# Mutating an antibody Fv against the RimM PRC barrel

Target, the PRC barrel domain of ribosome maturation factor RimM from Chromohalobacter salexigens: PGDYYWYQLEGLRVETLDGECLGQVNYLFETGANDVLVIRPSEASLDERERLLPFLPDDVIRQVDLDAGRMIVDWDPEF

Starting Fv: VH: QVQLVQSGAEVKKPGSSVKVSCKASGGTFSKYFYHWVRQAPGQGLEWIGRILPIIDAINYNQKFKGRATITADKSTSTAYMELSSLRSEDTAVYYCARDWYKRNLGLEYWGQGTLVTVSS VL: QIQLTQSPSSLSASVGDRVTITCSASSSVRYMYWYQQKPGKAPKAWIYYTSNLQSGVPSRFSGSGSGTDYTLTISSLQPEDFATYYCQQQSDNTWTFGGGTKVEIK

The site combines hydrophobic residues (V36, L52, P54, L56, V60, W75, F79), acidic loop residues (E20, D59, D74, D76, E78) and the basic R49. Antibody residues are marked heavy or light and numbered sequentially along each chain; unmarked residues belong to the target.

Structures and effects on binding are all computed, not measured, with each outcome reflecting how a model judges the predicted interface. Each design mutates the template, the best sequence so far, which is initially the starting Fv.

## 1. Heavy I54L

Heavy I54L, in CDR-H2, is predicted to leave binding about the same. Isoleucine only grazes T31, N34 and L56, whereas leucine settles against P54 and L56. Losses elsewhere, including heavy Y101's contact with W75, may offset the closer fit. The template stays.

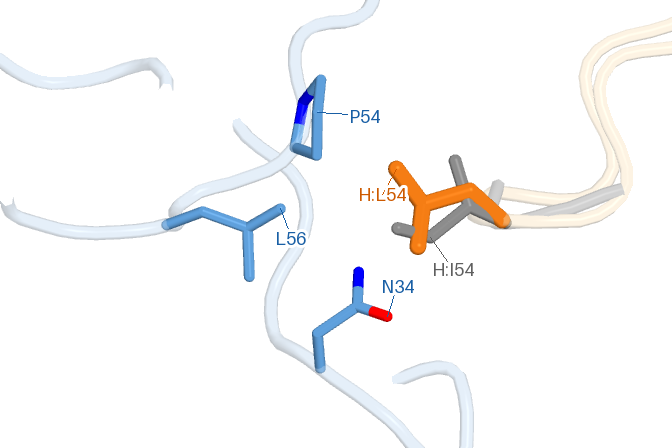
Heavy I54L near N34, P54 and L56, with the old side chain gray, the new one orange and target residues blue. The close-ups each come from a single predicted structure, whose polar contacts are dashed; some don't hold up in repeat predictions, and the text doesn't count them.

## 2. Heavy F33H and light Q90N

Together, heavy F33H (CDR-H1) and light Q90N (CDR-L3) are predicted to strengthen binding slightly. Histidine keeps a ring against F79, while the shorter asparagine largely withdraws from E78. E78 gains a hydrogen bond from light S91 and loses those from heavy N104 and light Y33. These exchanges do not clearly explain the gain, and neither mutation can be credited alone. Both enter the template.

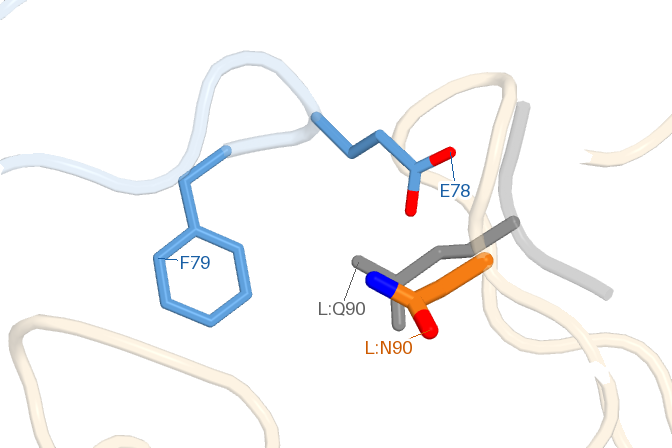
Light Q90N beside E78 and F79.

## 3. Heavy Y101F

Predicted binding holds steady with heavy Y101F in CDR-H3. Removing the hydroxyl costs the hydrogen bond to D59, but the ring now meets P54, L56 and V60 as well as W75. Nonpolar contact plausibly compensates for the polar loss. The template keeps tyrosine.

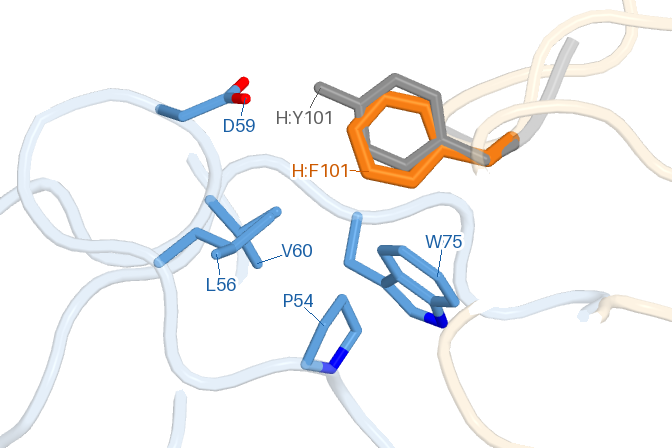
Heavy Y101F among P54, L56, D59, V60 and W75.

## 4. Heavy D99F

Heavy D99F, also in CDR-H3, makes little difference to predicted binding and is set aside. Aspartate scarcely reaches F79, while phenylalanine rests against it. Light W95 loses its own contact with F79, so one aromatic partner may simply replace another.

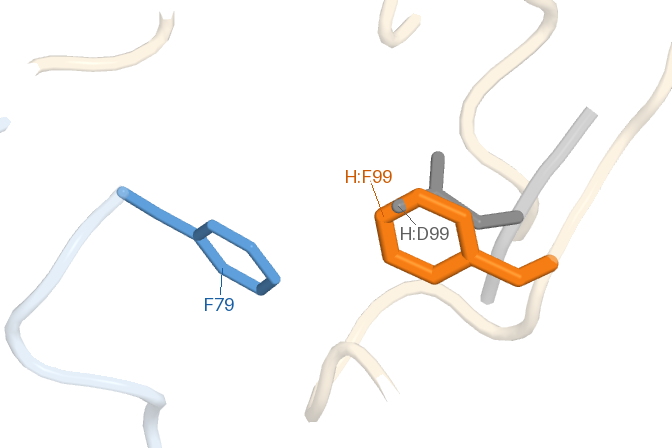
Heavy D99F next to F79.

## 5. Heavy K31Y and heavy Y101I

Combining heavy K31Y (CDR-H1) with heavy Y101I is predicted to weaken binding. The new tyrosine touches L56 and replaces lysine's salt bridge to D59 with a hydrogen bond. Isoleucine retains W75 and adds a backbone hydrogen bond with D76, but loses the bond to D59. Since losing that bond is tolerated in design 3, the missing charge or the missing CDR-H3 ring is a likelier cause. Neither mutation is kept.

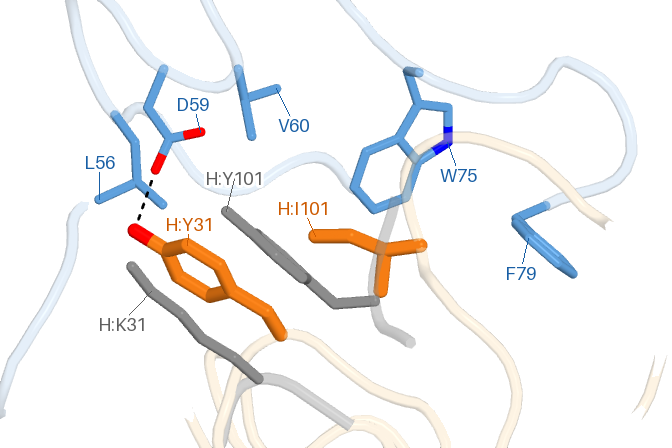
Heavy Y101I and heavy K31Y with L56, D59, V60, W75 and F79.

## 6. Light Y49A

Trimming CDR-L2 with light Y49A has no clear effect on modelled binding. In this template the tyrosine only brushes D76, so there appears to be little to lose when alanine makes no steady contact. Tyrosine stays.

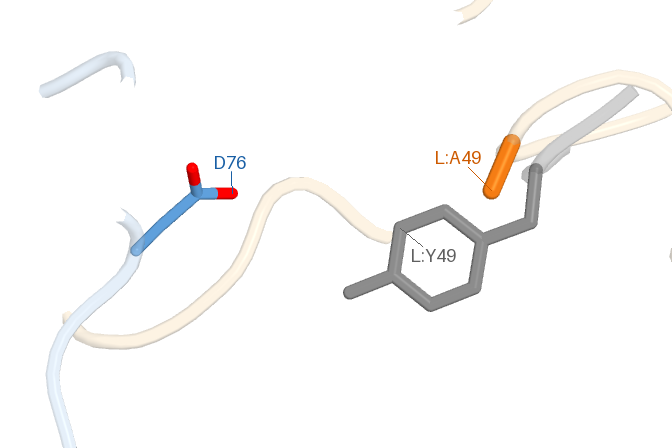
Light Y49A near D76.

## 7. Heavy I54Y

With heavy I54Y, binding is predicted to stay level. Tyrosine preserves the backbone hydrogen bond to N34 and the contact with P54, and also leans on N34 and L56. As with leucine, more contact here brings no evident benefit, and the template is unchanged.

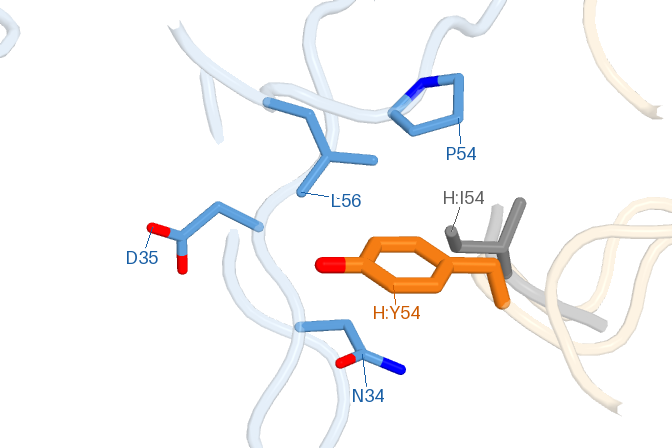
Heavy I54Y with N34, D35, P54 and L56.

## 8. Heavy H33R and light N93G

Heavy H33R plus light N93G (CDR-L3) is predicted to be roughly neutral for binding. Arginine lies against F79 as histidine does, while glycine gives up asparagine's contact with that ring. Heavy N104 also leaves F79 and heavy R50 arrives, suggesting that F79 accepts different partners. The pair is dropped.

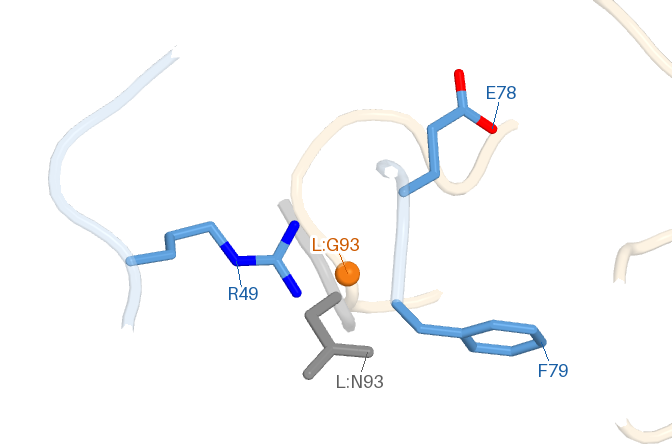
Light N93G near R49, E78 and F79.

## 9. Light N93Y

Light N93Y leaves predicted binding essentially unchanged. Where asparagine touches F79, tyrosine lies along R49 and hydrogen-bonds to it. The trade looks even, and the template retains asparagine.

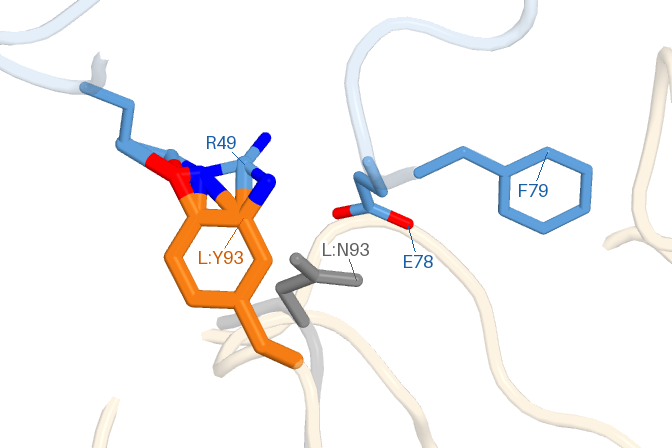
Light N93Y with R49, E78 and F79.

## 10. Heavy K102W and light N93E

Heavy K102W (CDR-H3) with light N93E is predicted to weaken binding greatly, and both are discarded. The complex cannot be modelled reliably, so the new contacts are unknown. In the template, the lysine forms salt bridges with D59 and D74, hydrogen-bonds to the D59 backbone and lies across V60 and W75. Bulky, neutral tryptophan cannot supply that charge pairing. This is the likelier cause, given that light N93 tolerates other replacements, but a glutamate near the acidic E78 could also contribute.

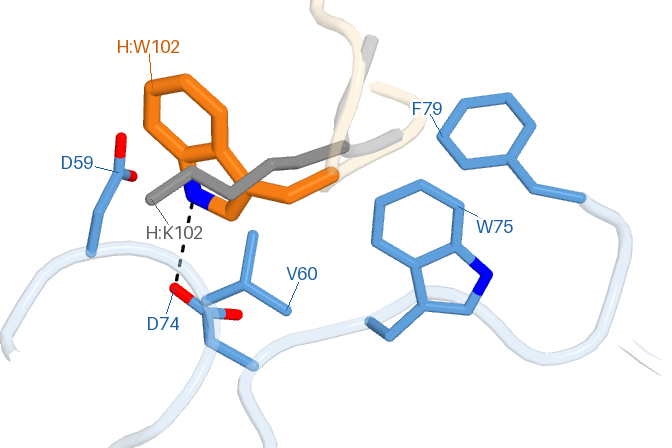
Heavy K102W with D59, V60, D74, W75 and F79.

## 11. Light D92N

Light D92N, in CDR-L3, is predicted to strengthen binding and joins the template. Aspartate has no stable target contact. Asparagine rests against R49, hydrogen-bonds to it and uses its backbone to bond with E78. Neighbouring light N93 gains a backbone hydrogen bond with E78, although light S91 loses its bond there. Removing a negative charge may let the loop settle closer to the target's acidic tail.

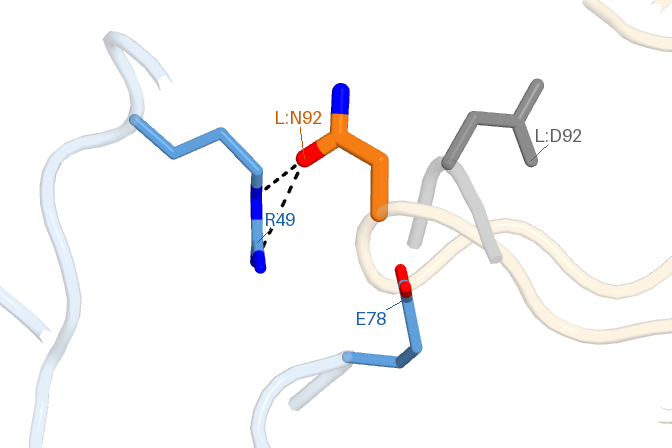
Light D92N beside R49 and E78.

## 12. Heavy A57L

No real shift in binding is predicted for heavy A57L in CDR-H2. Alanine and leucine both merely skim the target's L52, so the added bulk seems to find no surface to cover. Alanine remains.

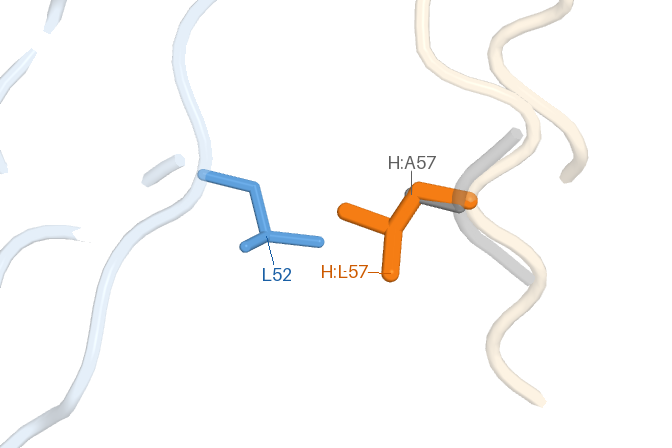
Heavy A57L near the target's L52.

## 13. Light W95R

Light W95R, in CDR-L3, slightly strengthens predicted binding and is carried forward. Arginine surrenders most of tryptophan's contact with F79. Elsewhere, heavy N104 and light Y33 regain hydrogen bonds to E78, and light Y49 to D76, while the backbone bonds gained in design 11 disappear. The benefit may come from this rearrangement, or from added positive charge near an acidic surface.

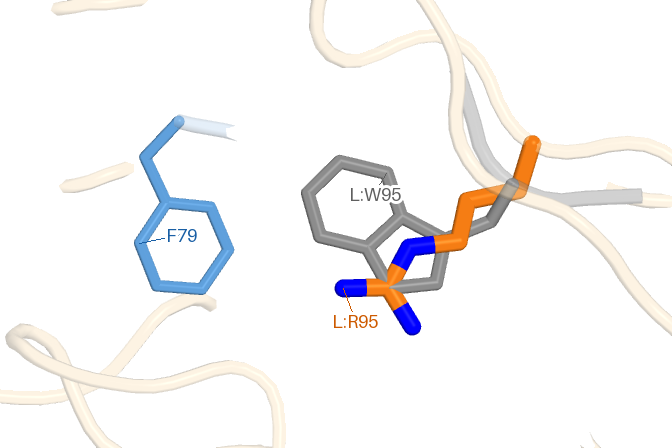
Light W95R next to F79.

## 14. Light Y33H

Binding is predicted to weaken with light Y33H in CDR-L1, so the template keeps tyrosine. Both side chains hydrogen-bond to E78. The shorter histidine may do so at some cost to the overall fit, as heavy I54 loses touch with P54, but the contacts give no clear explanation.

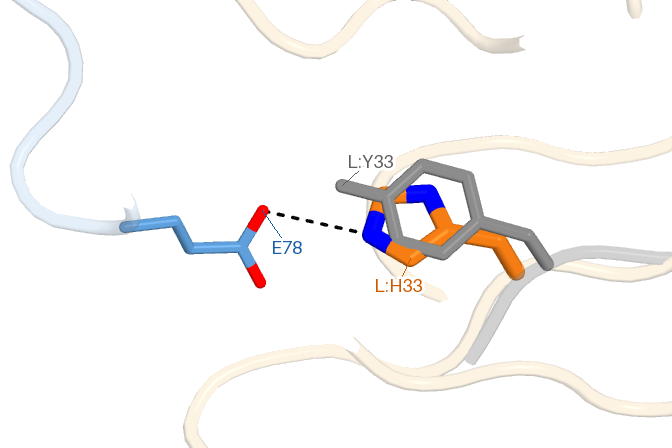
Light Y33H beside E78.

## 15. Heavy H33Y and light R95M

Pairing heavy H33Y with light R95M is predicted to weaken binding sharply, and neither is retained. Tyrosine maintains histidine's contact with F79, while methionine lacks both arginine's charge and its faint contact there. Light N92 releases R49, and heavy I54 loses its backbone bond to N34. Crowding by tyrosine or loss of the charge could be responsible; this design cannot separate them.

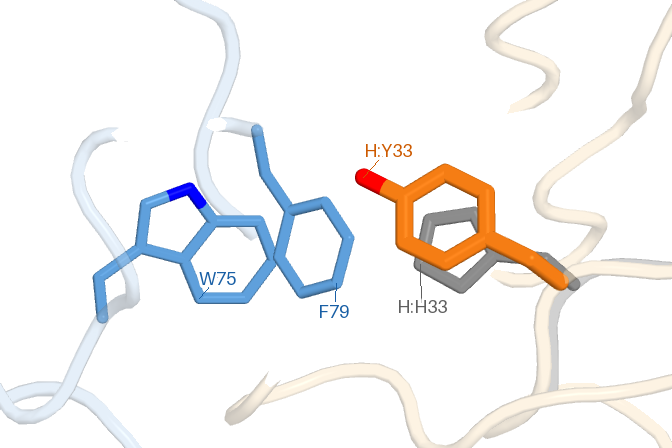
Heavy H33Y with W75 and F79.

## 16. Heavy H33R and heavy Y101F

Heavy H33R with heavy Y101F gives about the same predicted binding, and the template stands. Arginine again holds the F79 contact, and phenylalanine again trades the D59 hydrogen bond for P54, L56 and V60. Light N92 loses its hydrogen bond to R49, suggesting that this loss alone does not explain design 15.

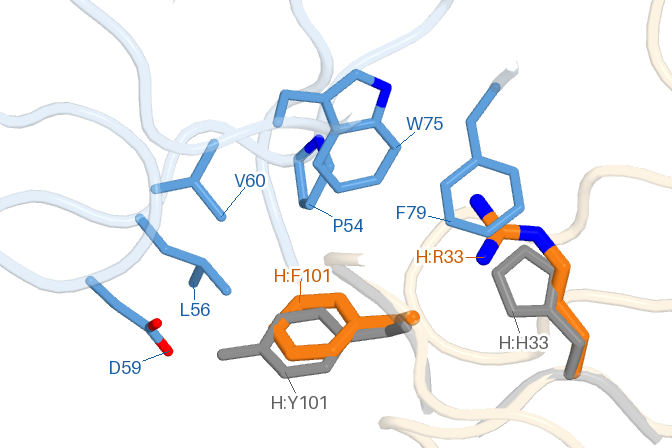
Heavy Y101F and heavy H33R with P54, L56, D59, V60, W75 and F79.

## The final design

Design 13 is the best overall, carrying heavy F33H and light Q90N, D92N and W95R. Its interface is modelled with confidence, and it is predicted to bind far more strongly than the starting Fv.

Final sequence: VH: QVQLVQSGAEVKKPGSSVKVSCKASGGTFSKYHYHWVRQAPGQGLEWIGRILPIIDAINYNQKFKGRATITADKSTSTAYMELSSLRSEDTAVYYCARDWYKRNLGLEYWGQGTLVTVSS VL: QIQLTQSPSSLSASVGDRVTITCSASSSVRYMYWYQQKPGKAPKAWIYYTSNLQSGVPSRFSGSGSGTDYTLTISSLQPEDFATYYCQQNSNNTRTFGGGTKVEIK

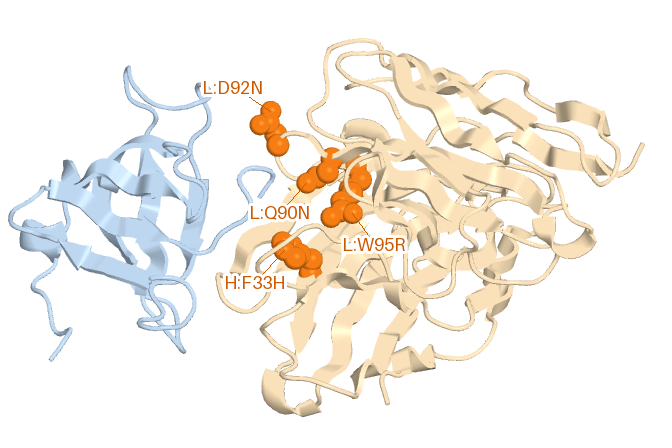
The final complex, with the target pale blue, the Fv pale orange and side chains that differ from the start as orange spheres.

## What this target wants

The predictions favor positive side chains facing the acidic loops: heavy K31 at D59, heavy K102 between D59 and D74, heavy R103 at D74 and light R30 at E20. Heavy L52, I54 and I55 cover hydrophobic surface, and heavy position 101 accepts tyrosine or phenylalanine against W75. The roles of heavy L52, I55 and R103 and of light R30 rest on modelled contacts alone.

Around R49, E78 and F79, the predictions favor neutral asparagine over aspartate at light 92, tyrosine over histidine at light 33 and, slightly, arginine over tryptophan at light 95. Histidine at heavy 33 and asparagine at light 90 are mildly favored as a pair.

Extra hydrophobic bulk at heavy 54, 57 or 99 brings no predicted gain. Every design that removes a positive charge has weaker predicted binding, though each also carries a second mutation. The cautious reading is to keep those charges and avoid acidic side chains in CDR-L3.